# Side-chain substitutions in a minibinder against Pedobacter DNA topoisomerase IV

The target is DNA topoisomerase IV from Pedobacter, possibly a single domain of it: MTLKYLVLTIIGLSFFNSVKAQISDCLKFKQGKFNMMYNGKLLVIKRDATHQYEYYDGSTVPNSYSIEWISNCSYTLKPDADNYKRFPNTPKNALITVNIISYSRNTYKIKATSNFSSQILKSEITKIN

The starting design is a 63-residue minibinder: MKKKYKVTDVEVIKTFLGNLAVRAKVDGKGYGPIPIKAKSISEVTQEDIDKAVEEELKIAEKQ

Co-folded model of the target and the binder:
């Protein structure tokens, strides 16, 4: 019966569509401009391929970090040389690990941990460009 | 000269990275966190705050 073999082919095509959706889940968050509320104030984040710049509460002078994506939906932040120059008491070799734990459209939720504090930061970040 | 400014709502804070910093309003506009050199809140002087605000205004003016 030739019809039975046609059904198997159709099932295989549907399988490829599922893999494609998983690959793009966090790509749109890798770069751009974002808003986050921190301590009741607006934090504006500008992110490119290598750096994240944070402008707190309308400040025009950013806190800057180097950024490295370590998986599809996880990245690290390290204060960069400018940050250490401005804030020399920053913990040496400071590392913040950020995991994107959920997202919807342009908003994502994070869980951030560090090597210098036992505190866990949970927050929501919205991409605006 | 004519560039007197009014500093209000001064707050000494500790950032997420553990740095001492100043937040303040200068003529009603918010600034900070601004780095200060003191190692603890108890060691922060008014001179530390005044110098920090002055330097931040110079940086902001160049932006």
């Amino acid at each position: 019966m030739t019809l039975k073999y046609l059904v198997l082919t159709i099932i295989g095509l549907s399988f490829f569509n599922s893999v494609k959706a998983q690959i793009s889940d966090c790509l749109k968050f890798k770069q751009g401009k974002f808003n986050m509320m921190y301590n009741g104030k607006l934090l504006v984040i500008k992110r490119d391929a290598t750096h994240q710049y944070e402008y707190y509460d309308g400040s025009t002078v950013p806190n800057s970090y180097s950024i490295e994506w370590i998986s599809n939906c996880s990245y690290t932040l390290k204060p960069d040389a400018d940050n250490y120059k401005r804030f020399p008491n920053t913990p040496k070799n400071a590392l913040i690990t950020v995991n994107i734990i959920s997202y919807s459209r342009n908003t994502y939720k994070i869980k951030a941990t560090s090597n210098f504090s036992s505190q866990i930061l949970k927050s929501e970040i919205t991409k605006i460009n | 000269m004519k560039k007197k400014y009014k500093v209000t709502d001064v707050e000494v804070i500790k950032t997420f990275l553990g740095n001492l910093a100043v937040r303040a309003k200068v003529d009603g506009k918010g600034y900070g966190p601004i780095p200060i050199k003191a190692k603890s809140i108890s060691e922060v002087t008014q001179e530390d705050i005044d110098k920090a605000v002055e330097e931040e205004l110079k940086i902001a003016e160049k932006q």

The target site combines strand residues, including K41, Y56 and I96, with a loop from D57 to P62, the helical R86, and further loop residues such as F87, T90 and F116. At the start, binder F16 and L17 lie against target F116, N19 hydrogen-bonds to target T90, and R23 forms a salt bridge with target D57. On the binder's third strand, P33 meets target Y56, and P35 meets target R86 and F87. Its helix places E56 and I59 against target V61.

All structures and binding effects described here are predicted by computation, not measured in a laboratory. Each mutant is made from, and compared with, the baseline, meaning the best design up to that point.

## P33→M

P33→M is predicted to bind far better than the starting design. Methionine keeps the contact with target Y56 and adds a hydrogen bond from its backbone to target R86. Neighbouring binder G32 now pairs with the backbone of target Y56, and binder F16 reaches target Q119, although binder R23 loses touch with that tyrosine. Removing the rigid proline ring probably lets the strand settle against the target, while the flexible side chain suits the aromatic surface. This mutant becomes the baseline.

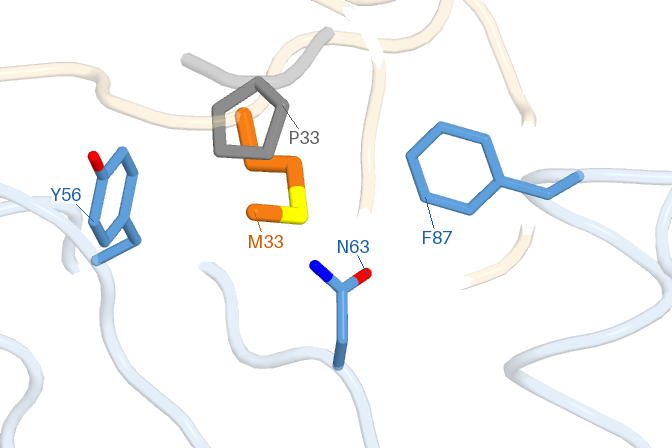
P33→M beside target Y56, N63 and F87, with the old side chain in gray, the new one in orange and target residues in blue. Throughout, dashed lines are the polar contacts of just the one model drawn; only those that persist from model to model count as bonds in the text.

## I59→L

I59→L scores below the baseline. Either side chain rests against target V61 from the binder's helix, but the mutant loses the hydrogen bond between the binder M33 backbone and target R86. The different branching may nudge the binder's seating, and isoleucine stays.

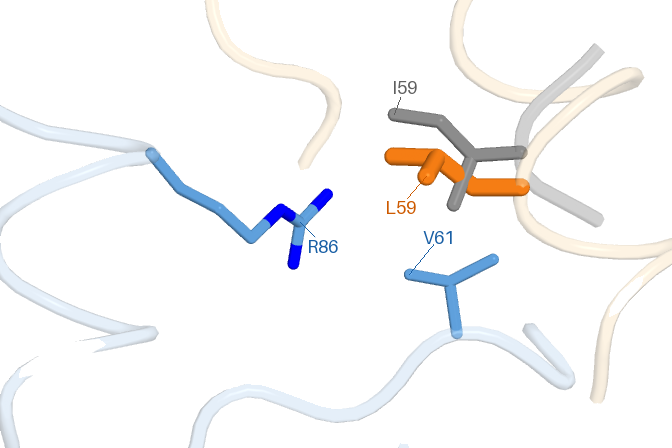
I59→L with target V61 and R86.

## P35→D

With P35→D, the modelled interface deteriorates sharply, and the binder can no longer be placed reliably. Proline lies against target R86 and F87. Although aspartate could in principle pair with the arginine, it is a poor partner for a phenyl ring, and it also removes proline's restraint on the backbone.

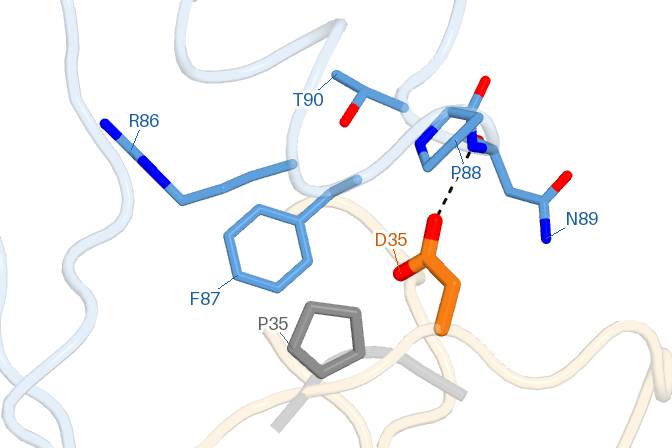
P35→D with target R86, F87, P88, N89 and T90.

## L17→F + G30→T

L17→F + G30→T is a much poorer predicted binder. Leucine in the binder's loop touches target Y65, P79, T90 and F116, and phenylalanine extends this to P91, A94 and I96. Threonine meets target D57, but glycine's backbone hydrogen bond to target S59 disappears. Binder N19 gains target N89, whereas G32 loses its pairing with target Y56 and F16 leaves target Q119. Weakened strand pairing may outweigh the added contacts, though this mutant alone cannot divide the blame.

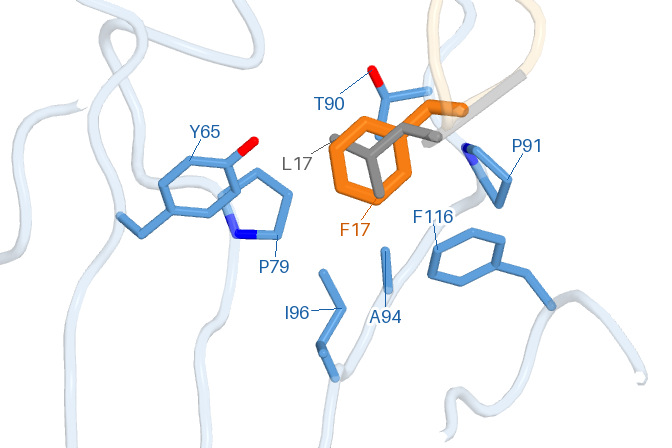
L17→F with target Y65, P79, T90, P91, A94, I96 and F116.

## Y31→W

Y31→W underperforms badly in silico and yields no trustworthy binding arrangement. The tyrosine, on the binder's third strand, only grazes target Y56, D57 and S59. Such light contacts do not explain so large a loss.

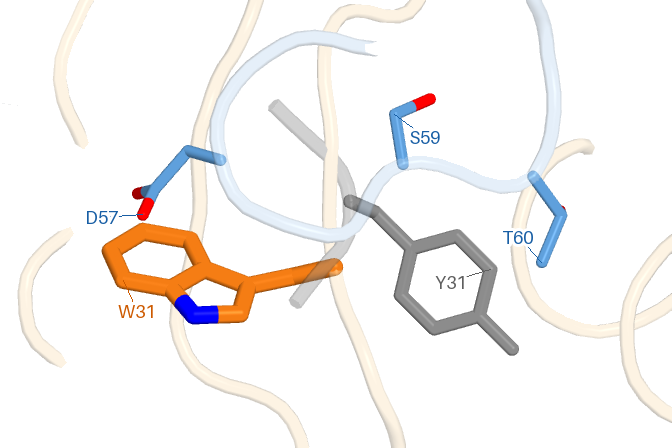
Y31→W with target D57, S59 and T60.

## G32→V + M33→L

The double mutant G32→V + M33→L scores far below the baseline, with its position on the target unresolved. Both substitutions fall where the binder's backbone bonds to target Y56 and R86. Valine could crowd the close approach that glycine allows, and leucine could fit less well than unbranched methionine. Either or both may be responsible.

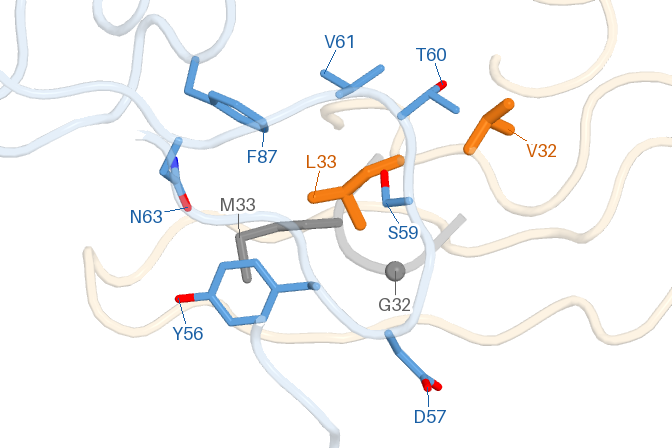
G32→V + M33→L with target Y56, D57, S59, T60, V61, N63 and F87.

## G30→E

G30→E is predicted to bind far worse, and no dependable complex emerges. In the baseline, this glycine hydrogen-bonds to target S59, backbone to backbone. A side chain may be hard to accommodate so near the target loop, and a negative one could also be repelled by target D57.

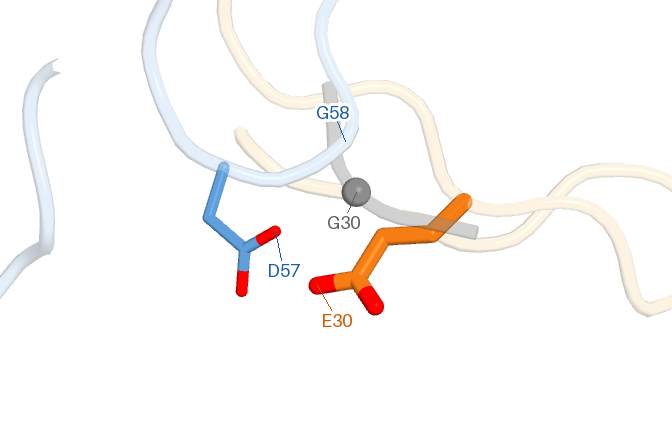
G30→E with target D57 and G58.

## Y31→W + S42→E

For Y31→W + S42→E, the modelled interface again deteriorates greatly, leaving the binder's placement uncertain. Binder S42 lies in a loop and has no consistent contact with the target. The result resembles that of Y31→W alone, so the glutamate offers no rescue, and its own effect cannot be read.

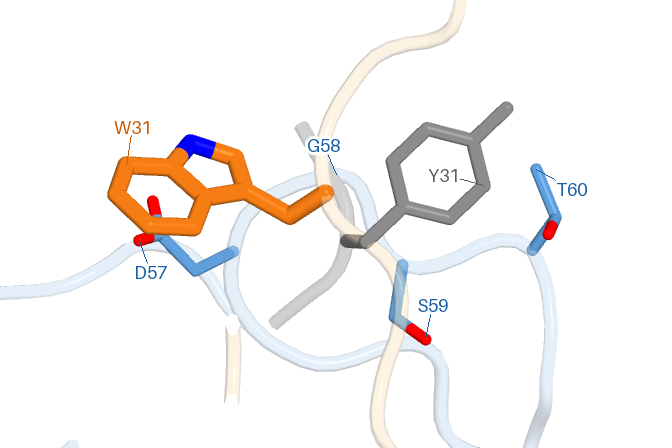
Y31→W, from the double mutant, with target D57, G58, S59 and T60.

## L17→F

On its own, L17→F is a poorer predicted binder than the baseline. The ring again adds target P91, A94 and I96 to leucine's contacts, so touching more residues need not mean a better fit. The contacts do not reveal the cost, although the rigid ring may be awkward in this hollow. The loss is smaller than with L17→F + G30→T, suggesting that threonine did additional harm there.

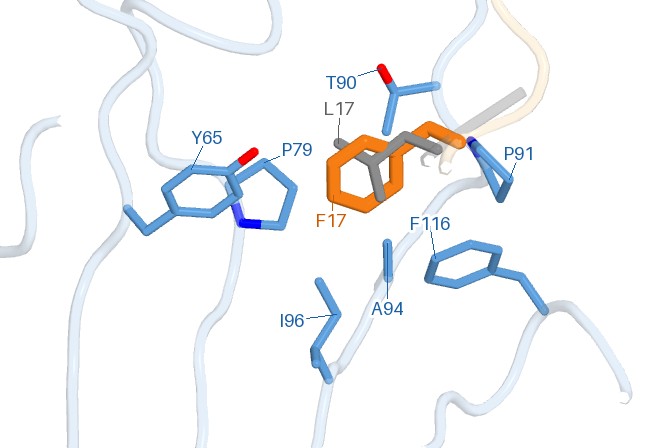
L17→F as a single substitution, with target Y65, P79, T90, P91, A94, I96 and F116.

## G30→R + P35→G

G30→R + P35→G underperforms by a wide margin in silico, without a credible docked structure. It adds a long side chain beside the target loop that carries S59 and removes the ring lying against target R86 and F87. The effects cannot be separated, but earlier substitutions at each position also scored poorly.

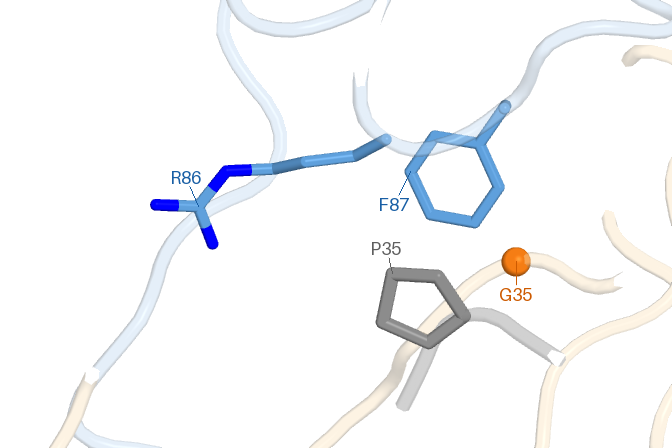
P35→G with target R86 and F87.

## M33→V

M33→V scores far below the baseline, and the model cannot settle on a binding mode. Methionine lies against target Y56 while its backbone bonds to target R86. Valine is also hydrophobic and generally suits strands, so shape is the likelier problem: it is shorter and branches right beside the backbone.

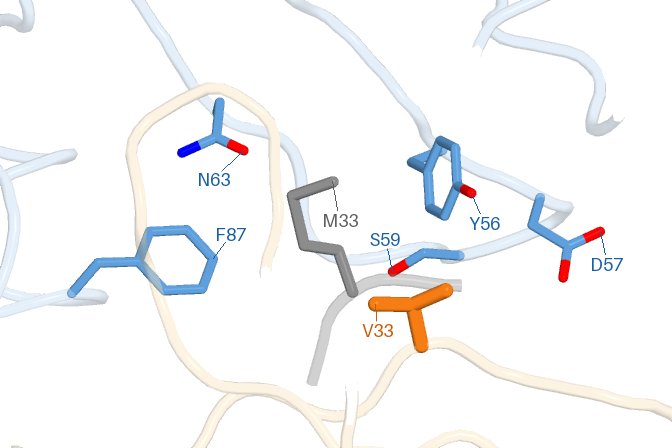
M33→V with target Y56, D57, S59, N63 and F87.

## R23→Y + Y31→W

With R23→Y + Y31→W, the modelled interface improves greatly. Arginine, on the binder's second strand, forms a salt bridge with target D57 but sits near the like charge of target K41. Tyrosine gives up both electrostatic interactions and lies against target K41, Y56 and D57. Tryptophan now rests on target S59, hydrogen-bonds to it, and pairs through its backbone with target D57.

Elsewhere, binder E11 gains a salt bridge to target K41, I13 reaches target N39, and F16 reaches target S114. Binder L17 loses target P79, and G30 loses its bond to target S59.

Since Y31→W alone scores so poorly, the tyrosine evidently changes its context, perhaps by relieving repulsion and letting the binder sit differently. R23→Y is not tested alone, so tryptophan's share of the gain is unknown. Both substitutions enter the baseline.

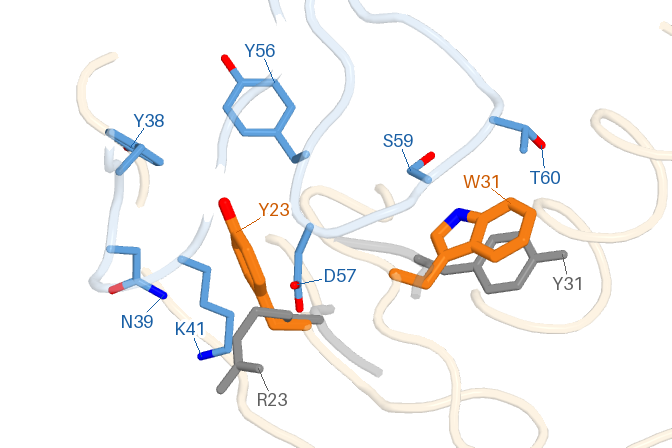
R23→Y + Y31→W with target Y38, N39, K41, Y56, D57, S59 and T60.

## L20→F + W31→K

L20→F + W31→K is predicted to bind much worse than the new baseline. Lysine only brushes target D57, despite their opposite charges, and tryptophan's hydrogen bonds and packing are gone. Phenylalanine does not retain even leucine's faint contact with target F87. Binder I13, F16 and K29 also lose target N39, S114 and G58, respectively. The lost tryptophan is a plausible cause, but L20→F may contribute.

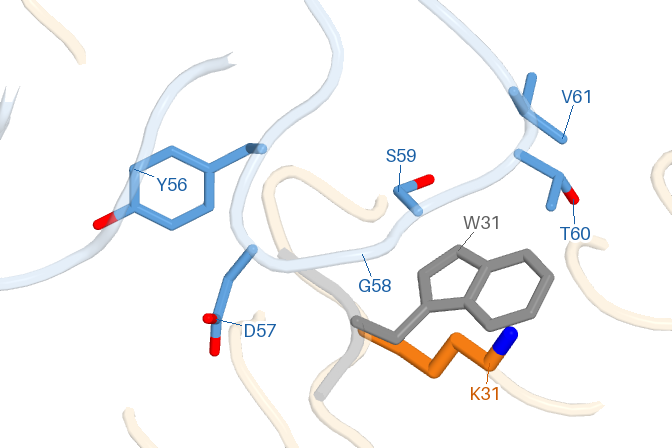
W31→K with target Y56, D57, G58, S59, T60 and V61.

## F16→L + G30→V

F16→L + G30→V scores far below the baseline, and the binder shifts on the target. Phenylalanine spans target I96, S114, F116, Q119 and L121. Leucine retains only L121, moving to target M36, Y38 and L43 and bonding through its backbone to target Y56. Valine makes no lasting contact where glycine skims the target loop. Binder I13 and T15 find new partners, but K29 and W31 lose their bonds to target G58 and D57. A smaller anchor, a crowded strand, or both could explain the displacement.

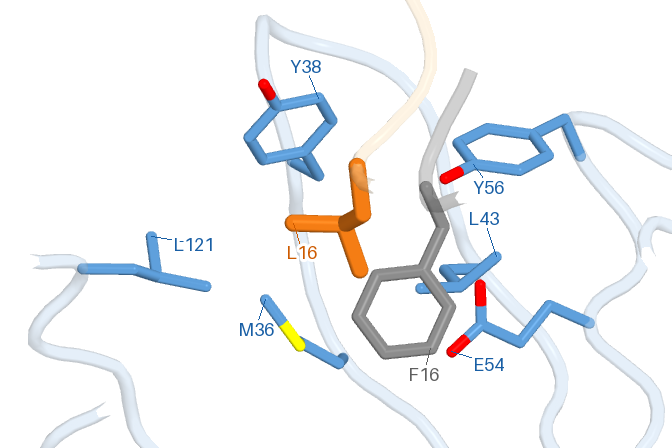
F16→L, with the old binder laid onto the new pose, beside target M36, Y38, L43, E54, Y56 and L121.

## E11→K

E11→K is a far poorer predicted binder, for which no reliable orientation is found. Glutamate on the binder's first strand forms a salt bridge with target K41. Reversing the charge presumably replaces that attraction with repulsion.

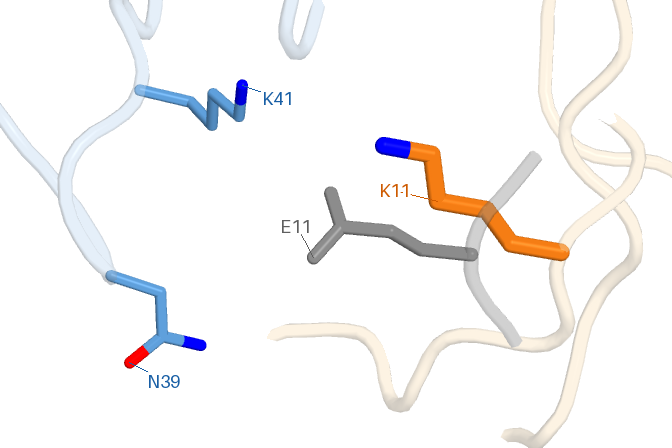
E11→K with target N39 and K41.

## A24→V

A24→V underperforms severely in silico, leaving the complex ill-defined. Alanine, on the binder's second strand, has only marginal contact with target D57, so the interface does not explain the result. The larger side chain may instead disturb the binder's own packing.

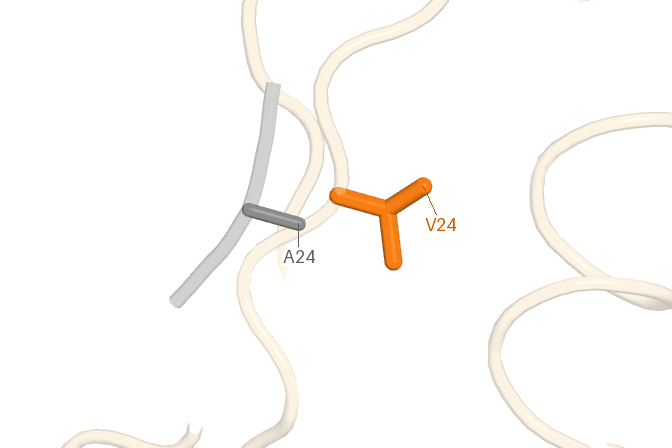
A24→V, with no target residue close enough to be drawn.

## E56→N

E56→N is predicted to bind far worse and produces no convincing placement. This glutamate in the binder's helix touches target V61 and forms a salt bridge with target R86. Shorter, neutral asparagine cannot make that ionic pair and is less favourable in helices, and either change could matter.

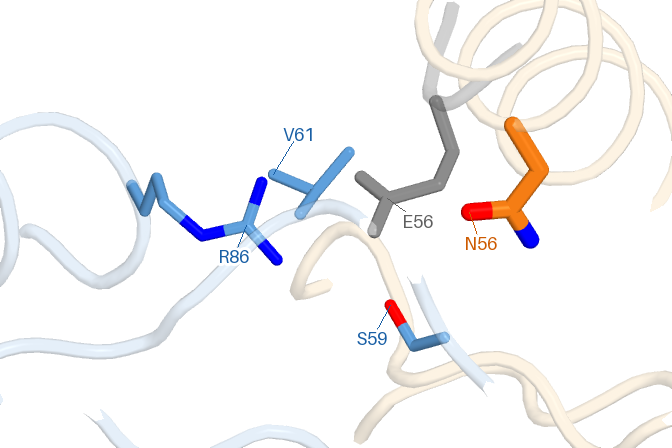
E56→N, laid onto the earlier design's pose, with target S59, V61 and R86.

## The final design and the preferences of the site

The best design carries P33→M + R23→Y + Y31→W. It scores far above the start, and its interface is modelled with confidence.

Its sequence is: MKKKYKVTDVEVIKTFLGNLAVYAKVDGKGWGMIPIKAKSISEVTQEDIDKAVEEELKIAEKQ

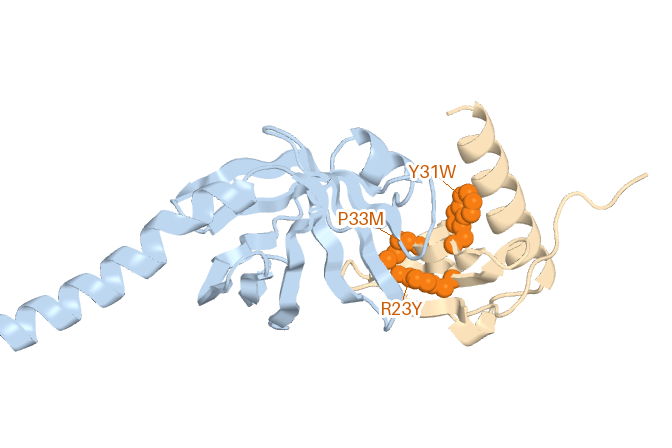
The final complex, with the target in pale blue, the binder in pale orange and the side chains that differ from the start as orange spheres.

The predictions favor a binder strand that pairs with the backbone of target Y56 and D57, here through binder W31 and G32. Next along it, flexible M33 lies against target Y38, Y56 and F87, and compact P35 covers target R86 and F87. Neutral, aromatic Y23 suits the surface at target K41 and D57, and binder W31 is favored only in its company.

Around this centre, the models favor acidic binder residues at 11 and 56, facing target K41 and R86, and isoleucine at 59 against target V61. Binder F16 and L17 supply the hydrophobic contact around target F116, with leucine preferred to phenylalanine at 17.

The predictions argue against positive charge near target K41, aspartate at binder position 35, and valine at positions 24 or 33. Binder G30 and G32 are best kept, since every mutant replacing either scores far lower, although only G30→E tests this in isolation.